# Nanobody variants against a Pseudomonadota head-tail adaptor protein

Target, the head-tail adaptor protein: MTTRRGAGDLRHRYAFDKRVNVNDGYGNTKGGWEQQFNVRAGVIHLRGGEDVMAGRLSGRHTQVVFVRASSLTKQVSTDWRVRDVRSGEFVDGIWRGPTFNIRDITLTNDVAWLDFLVQSGGPD

Starting binder, a 116-residue nanobody: QLQLVESGGGLVQAGGSLRLSCTASGSSDYMGWFRQGPGKEREFVAVIHVSDGNTYYVDSVKGRFTISRDNAKNTLYLQMNSLKSEDTAVYYCAANGFGAYFIDYWGKGTRVTVSS

Modelled complex:
């Protein structure tokens, strides 16, 4: 019997940041991030539990992050980033903690969920 | 306990194809394939969410590899097309236990060698 997703699977809170262009004060435009919202999320790490429990961060970390589909979450595109809000903190307005780039976005067949394939550790 | 048994590895010329199989003794939320090349860490290749059928791939294999599952036989497949030398690795079938948020179960691996 296949287990369906429910609210109890949403054990994390993830912020979704949109890529924006920011003036650097010298007349140049550079990339930046602007938080759009945060929501409850479920996560599956595509790594062995041994590495997850040890906190090893070498190489790329890939996860599937899933959220309820909504007018907010359907806005997300692959040039946004996500972060677990408890995995870091803001210092002087700058996020200090892990961030994940979105590599793929899938709406489930029942249209109730959005799955994000996300990865850390590398440039876009 | 979930047991995973891979088969189908071998030597193949670049540009060729190979199909890996994995028979599972039980159920899981996610099943997939990982690979480990010489001197490298084991990396994610492809995964399928069992209940939804949704599939996910590492960028380097998109369009070339297809993961699929035969529910009746509890067998996972990886169809590998347009193989490249960088695909040379030991390929592992993998799965999580229900409720686990990491990969708990691993097969012994099957070797794939792509000659140029």
């Amino acid at each position: 019997m296949t287990t369906r997703r429910g609210a109890g699977d949403l054990r994390h809170r993830y912020a979704f940041d949109k890529r924006v262009n920011v003036n650097d004060g010298y007349g140049n435009t550079k990339g930046g991030w602007e938080q759009q919202f945060n929501v409850r999320a479920g996560v599956i790490h595509l790594r062995g539990g041994e590495d997850v429990m040890a906190g090893r961060l070498s190489g790329r970390h890939t996860q599937v992050v899933f959220v309820r589909a909504s007018s907010l979450t359907k806005q997300v595109s692959t040039d946004w980033r996500v972060r677990d809000v408890r995995s870091g903190e803001f210092v002087d307005g700058i996020w200090r903690g892990p961030t994940f780039n979105i590599r793929d976005i899938t709406l489930t067949n029942d249209v109730a969920w959005l799955d994000f394939l996300v990865q850390s550790g590398g440039p876009d | 306990q979930l047991q995973l048994v891979e088969s189908g590895g071998g030597l193949v010329q670049a540009g060729g194809s190979l199909r890996l199989s994995c028979t599972a003794s039980g159920s899981s939320d996610y099943m997939g394939w990982f690979r480990q090349g010489p001197g490298k860490e084991r990396e994610f290749v492809a995964v399928i969410h069992v209940s939804d059928g949704n599939t996910y791939y590492v960028d380097s294999v998109k369009g070339r590899f297809t993961i699929s599952r035969d529910n009746a036989k509890n067998t996972l497949y990886l169809q590998m097309n347009s193989l490249k030398s960088e695909d040379t690795a030991v390929y592992y079938c993998a799965a999580n236990g229900f409720g686990a948020y990491f990969i708990d179960y691993w097969g012994k691996g099957t070797r794939v060698t792509v000659s140029s």

The site centered on a target strand and loop running from Ile44 to Gly49. It extended over a strand surface bearing Thr62, Thr106, Asp115 and Leu117, and reached Arg5 near the target's N-terminus. Residues are numbered sequentially along each chain, not by an antibody scheme. All structures and outcomes came from computational prediction of the interface, and none was measured.

1. Computationally, the binder carrying Y56E and I103D bound less favorably than the starting design. Binder Tyr56 had hydrogen-bonded to target Asp115 and rested against target Leu117, while binder Ile103 had lain along target Leu46 and Arg47. The variant could not be placed reliably. Both swaps put charge beside leucines, which probably cost hydrophobic packing.

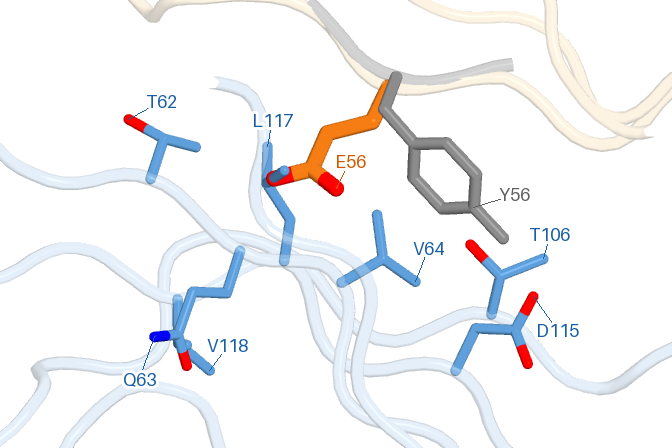
Y56E overlaid on the earlier pose, with the old side chain gray, the new one orange, and target residues including Asp115 and Leu117 blue. Each close-up shows one of several predicted models, with close polar atoms joined by dashes; the text goes by what most predictions agree on, which may be fewer bonds.

2. As a result of H49Y and I103H, predicted affinity fell sharply. Binder His49 had hydrogen-bonded to target Arg5, and binder Ile103 had paired its backbone with target Arg47 and Gly49. No dependable binding arrangement emerged. The new rings may have fitted poorly, but their effects could not be separated.

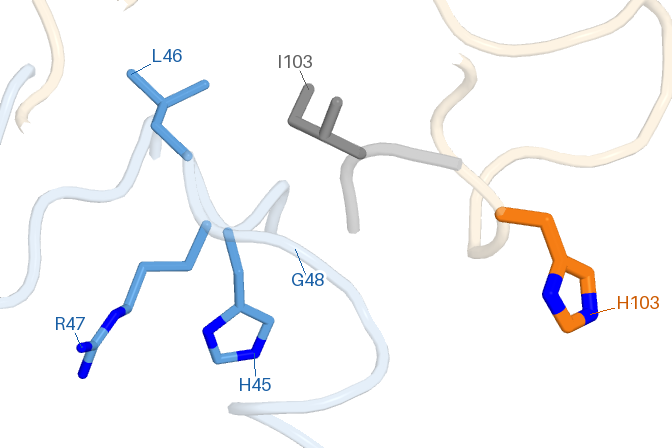
I103H overlaid on the earlier pose, with target His45, Leu46, Arg47 and Gly48.

3. When introduced into the starting design, V47M and F102Q impaired modelled binding. Binder Val47 had touched target Leu46, and binder Phe102 had covered target Gly49. The variant's position was uncertain, although trading compact or flat nonpolar groups for flexible chains could have loosened both contacts.

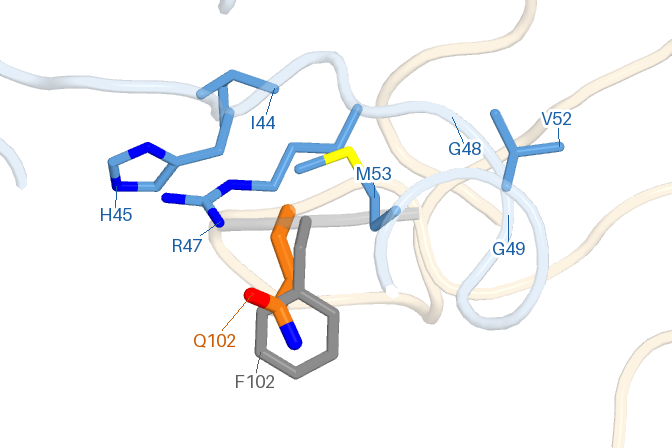
F102Q with target Arg47, Gly49, Val52 and Met53.

4. Calculations indicated that Y30F with Y56V disfavored complex formation. Binder Tyr30 had leaned on target Ile44, and binder Tyr56 on target Asp115 and Leu117. The swaps removed two hydroxyls and one ring, but without a trustworthy model of the complex it was unclear which loss mattered.

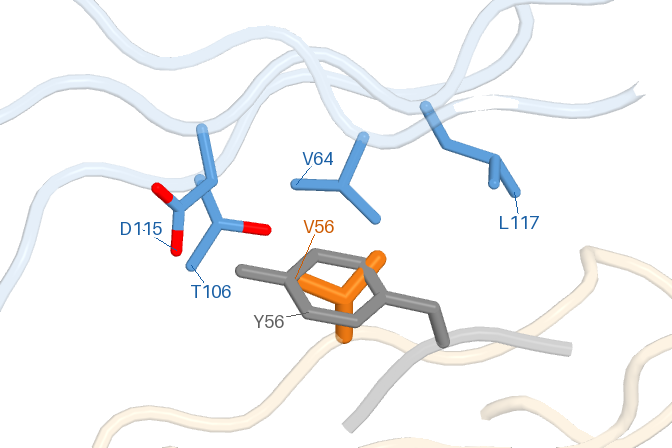
Y56V with target Val64, Thr106, Asp115 and Leu117.

5. On this prediction, Y30H and G99Q made binding much weaker. Binder Tyr30 had met target Ile44, whereas binder Gly99 had no steady partner. The variant found no convincing placement. Histidine may have been too polar for that contact, or the binder's loop may have needed glycine's flexibility.

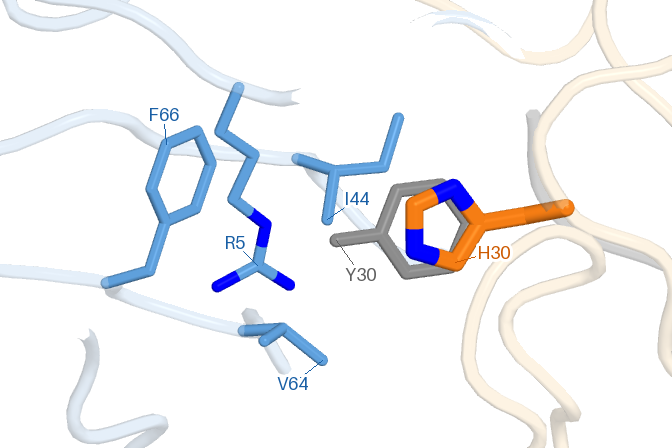
Y30H overlaid on the earlier pose, with target Arg5, Ile44, Val64 and Phe66.

6. Compared with the starting design, the binder carrying Y56F showed a gain in predicted affinity. Binder residue 56 gave up its hydrogen bond to target Asp115 but still packed against that residue and Leu117, and now also reached target Val64, Asp104, Thr106 and Phe116. Without its hydroxyl, the ring apparently settled more fully onto this partly hydrophobic surface. This variant became the best design so far.

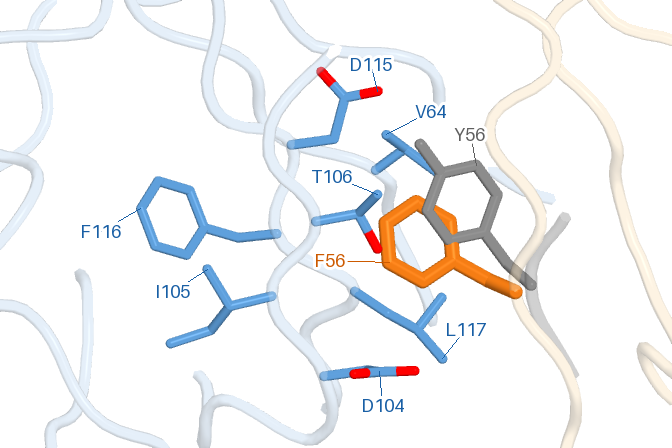
Y56F with target Val64, Asp104, Thr106, Asp115, Phe116 and Leu117.

7. Computationally, the binder carrying F56Y and I103V bound far less favorably than the best design so far. The swaps altered the broadly packed binder Phe56 and shortened the side chain lying on target Leu46 and Arg47, and no reliable complex resulted. Tyrosine had already fared worse than phenylalanine at position 56, yet the starting design had docked with it, which suggested that valine added a cost of its own.

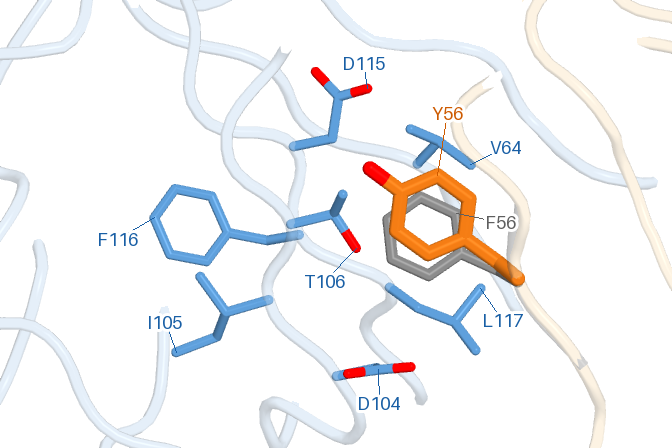
F56Y overlaid on the earlier pose, with target Val64, Asp115 and Leu117.

8. With F56V, predicted affinity roughly held. Binder Val56 kept contact with target Asp104, Thr106 and Leu117 but not Val64, Asp115 or Phe116, and binder Val47 left target Leu46. New hydrogen bonds involving backbone atoms joined binder Asn54 and Thr55 to target Thr106, and binder Tyr57 to target Asp104, perhaps offsetting the lost packing. Phe56 was retained.

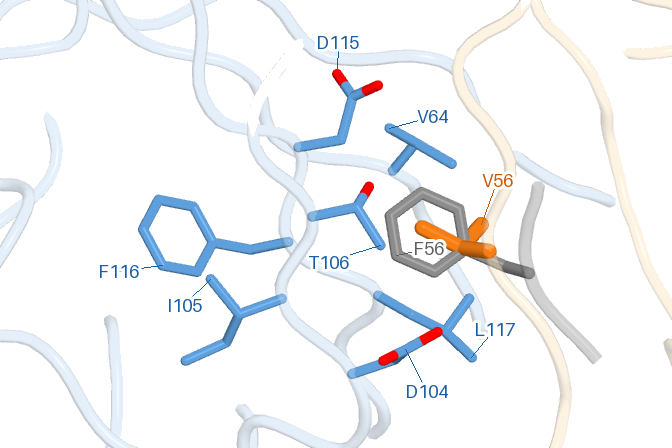
F56V with target Val64, Asp104, Thr106 and Leu117.

9. When introduced together, N96I and A100R greatly improved modelled binding. Binder Asn96 had packed against target Ile44, whereas Ile96 only grazed target Ile44, His45 and Leu46. Binder residue 100 brushed target Ile44 both before and after. Elsewhere, binder Tyr30 and Asp52 gained hydrogen bonds to target Arg5 and Asn109, respectively, while polar links from binder Asp52, Asn54 and Tyr101 to target Arg5, Asp115 and Arg11 disappeared. These contacts did not explain so large a gain. Both swaps were carried forward.

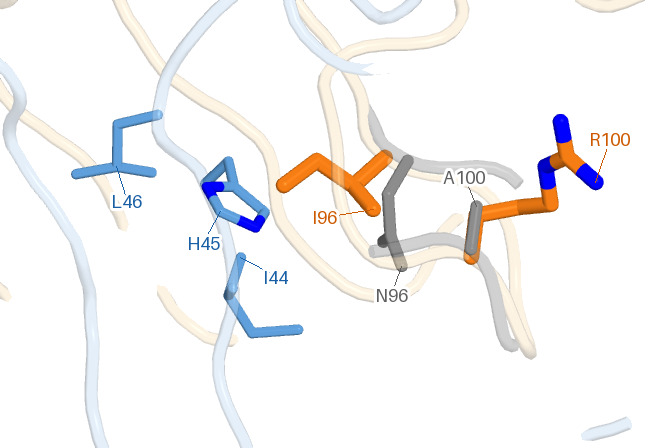
N96I and A100R with target Ile44, His45 and Leu46.

10. Calculations indicated that H49D with Y101T strongly disfavored complex formation. Binder His49 had lightly touched target Arg5, while binder Tyr101 had rested on target Ile44 and paired its backbone with target His45. The variant had no well-defined position. An acid near the arginine might have seemed attractive, but any benefit was apparently outweighed by the cost of burying it or of losing the tyrosine ring.

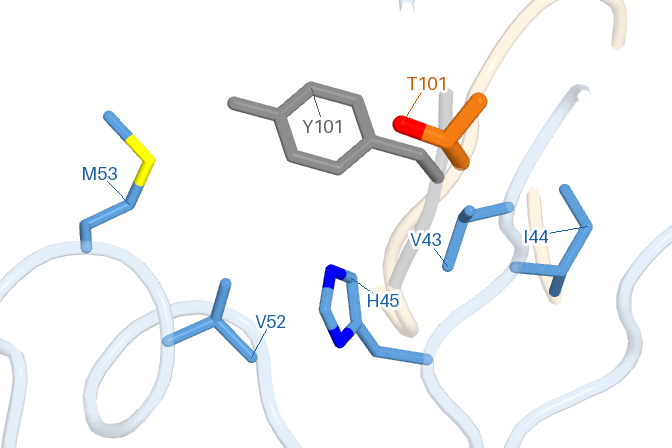
Y101T overlaid on the earlier pose, with target Val43, Ile44 and His45.

11. H49E and N54Y were predicted to make binding much weaker. Binder His49 had sat at the edge of target Arg5, and binder Asn54 against target Thr106. The new complex was too uncertain to interpret. Tyrosine may have crowded the target strand, or position 49 may have tolerated acids poorly, though neither swap was tried alone.

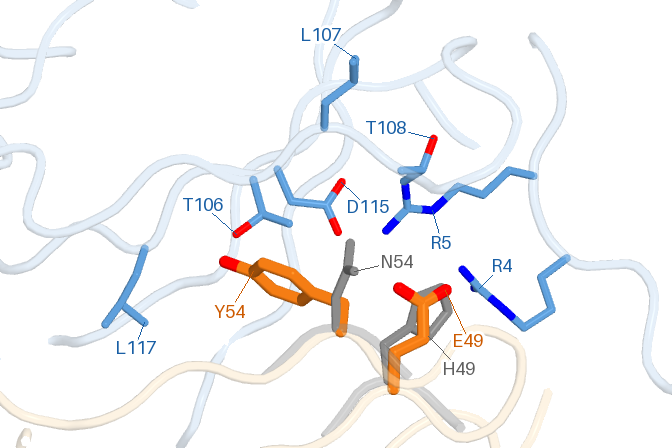
N54Y and H49E overlaid on the earlier pose, with target Arg4, Arg5, Thr106 and Asp115.

12. Compared with the best design so far, the binder carrying Y101H showed essentially no change in predicted affinity. Binder His101 lost the tyrosine's packing against target Ile44 but preserved the backbone hydrogen bond with target His45. That pairing, which needs no particular side chain, seemed the more important contact. Tyr101 stayed.

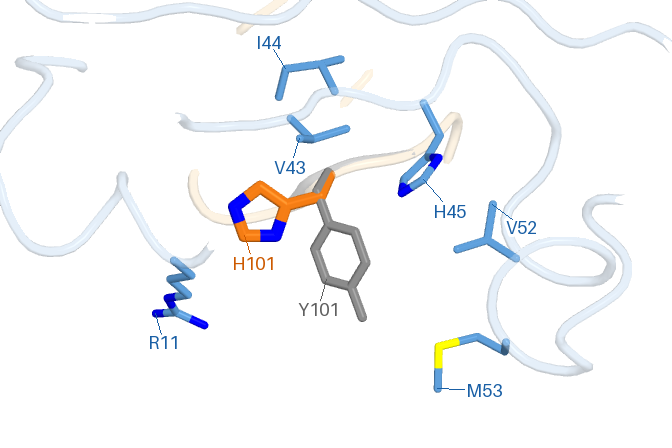
Y101H with target Arg11, Ile44 and His45.

13. Computationally, the binder carrying H49S and F102E bound comparably to the best design so far. Binder residue 49 exchanged a faint contact with target Arg5 for one with Arg4. Binder Phe102 had covered target Gly49, Val52 and Met53, whereas Glu102 merely skimmed target His45. Binder Ile103 lost its hold on target Arg47 and Gly49, but binder Phe34 reached target Arg47 and Gly48, and binder Arg42 hydrogen-bonded to that glycine's backbone. One grip on the loop seemed to replace another, and the variant was set aside.

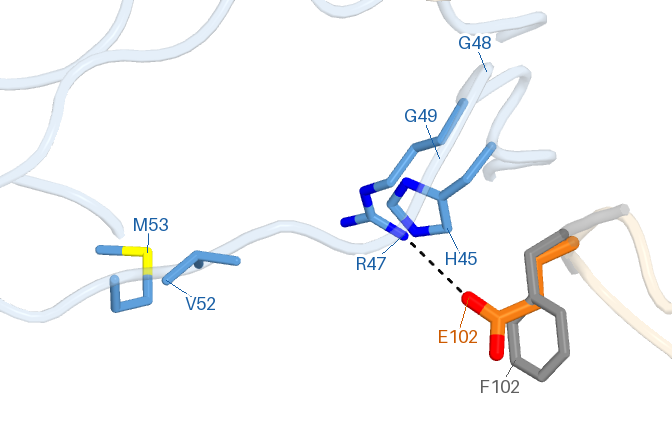
F102E with target His45, Gly49, Val52 and Met53.

14. As a result of H49I and F102E, predicted affinity increased. Binder Ile49 packed against target Arg4, and binder Glu102 traded the phenylalanine's nonpolar contacts for a salt bridge with target Arg47. Binder Phe34 and Arg42 again engaged the target loop, while binder Ile103 released target Arg47 and binder Tyr30 lost its bond to target Arg5. Only position 49 differed from variant 13, so isoleucine accounted for the advantage over that variant, plausibly by lying along the arginine's hydrocarbon stem. Both swaps entered the best design so far.

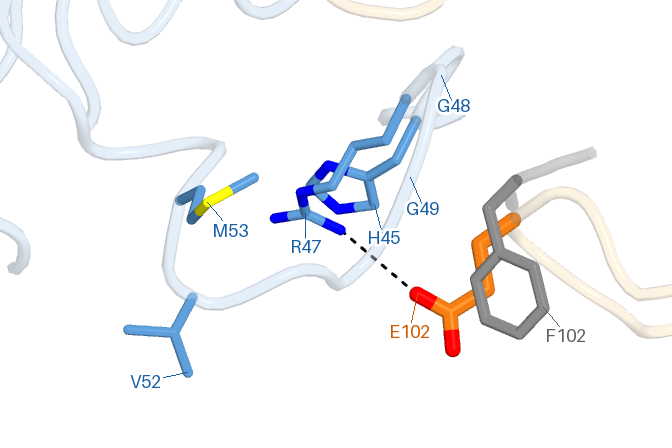
F102E with target His45, Arg47, Gly48 and Gly49.

15. When introduced into this binder, Y30V and I49Y impaired modelled binding. Binder Tyr30 had hydrogen-bonded to target Arg4 and packed against both it and target Ile44, whereas Val30 hardly reached the arginine. Binder Tyr49 spread over target Arg4, Arg5 and Ile44, the backbone of binder Arg100 bonded to target Arg4, and binder Asp52 no longer sat near the like-charged target Asp115. These apparent gains may have been too little to replace Tyr30, though Tyr49 could itself have been a liability.

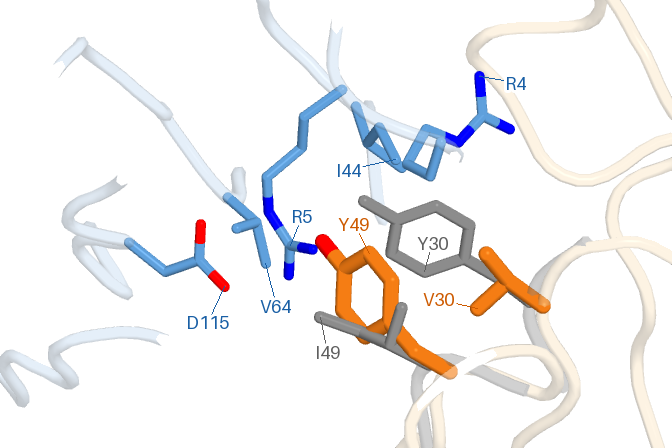
I49Y and Y30V with target Arg4, Arg5 and Ile44.

16. Calculations indicated that S51Y with D52E was about neutral toward complex formation. Binder residue 51 went from touching target Arg4 to hydrogen-bonding with target Arg5. Binder Asp52 had formed a salt bridge with that same Arg5 while lying near target Asp115. Glu52 instead met target Thr108 and hydrogen-bonded with target Asn109, but approached another target acid, Asp110. Binder Tyr101 also lost its packing against target Asp9. The changes appeared to cancel, and neither swap was kept.

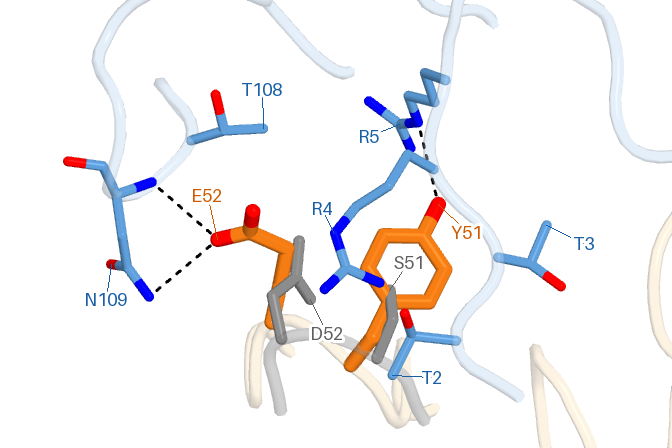
D52E and S51Y with target Arg4, Arg5, Thr108 and Asn109.

17. On this prediction, Y30D made binding far weaker. Binder Tyr30 had supplied a hydrogen bond to target Arg4 and a ring spanning target Arg4 and Ile44, and the variant could not be docked with confidence. A short, charged aspartate probably could not cover the isoleucine, however well its charge matched the arginine.

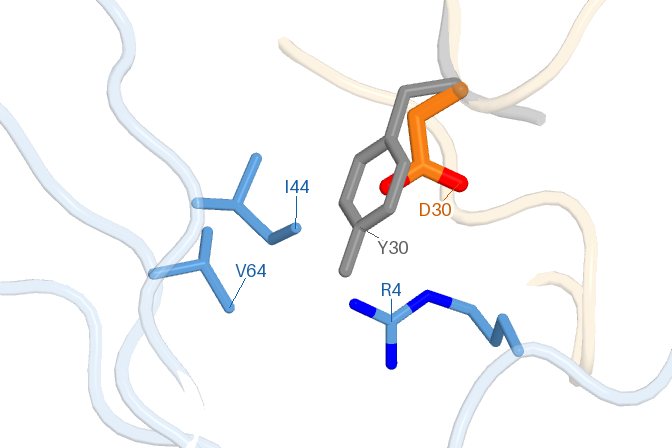
Y30D overlaid on the earlier pose, with target Arg4, Ile44 and Val64.

The best design overall was variant 14, which carried H49I, Y56F, N96I, A100R and F102E. Its interface was modelled with confidence, and its predicted binding was far better than that of the starting design.

Final sequence: QLQLVESGGGLVQAGGSLRLSCTASGSSDYMGWFRQGPGKEREFVAVIIVSDGNTFYVDSVKGRFTISRDNAKNTLYLQMNSLKSEDTAVYYCAAIGFGRYEIDYWGKGTRVTVSS

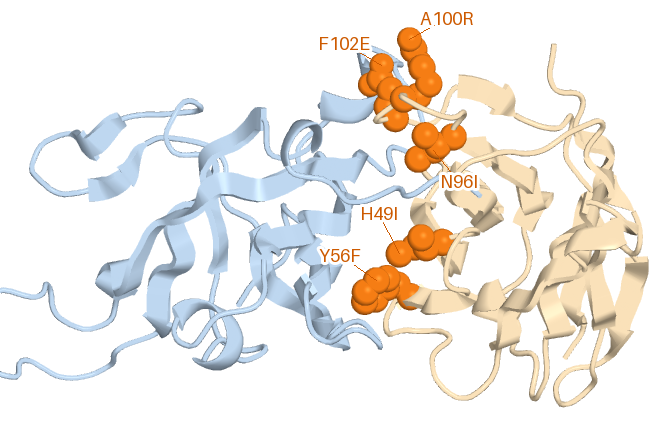
The whole final complex, with the target pale blue, the binder pale orange, and side chains that differ from the start as orange spheres.

The predictions favored nonpolar cover for target Leu46, supplied by binder Phe34, Phe44 and Val47, and for the surface around target Val64 and Leu117, supplied by binder position 56. There, phenylalanine did better than tyrosine, and valine about matched phenylalanine. Near target Arg4 and Ile44, the favored binder residues were Tyr30, with its ring and hydroxyl, and the aliphatic Ile49. Binder Ile96 and Arg100 were strongly favored as a pair despite little direct contact.

Polar contacts completed the predicted interface. Binder position 101 paired its backbone with target His45 as either tyrosine or histidine, binder Arg42 bonded to target Gly48, and binder Asp52 and Glu102 formed salt bridges with target Arg5 and Arg47, respectively.

The clearest thing to avoid in the binder, on these predictions, was aspartate at position 30, and every other replacement of Tyr30 also belonged to a poorer variant. Acids at 49 or 56, tyrosine at 49, threonine at 101 and replacements of Ile103 were suspect as well, although each was seen only alongside a second swap.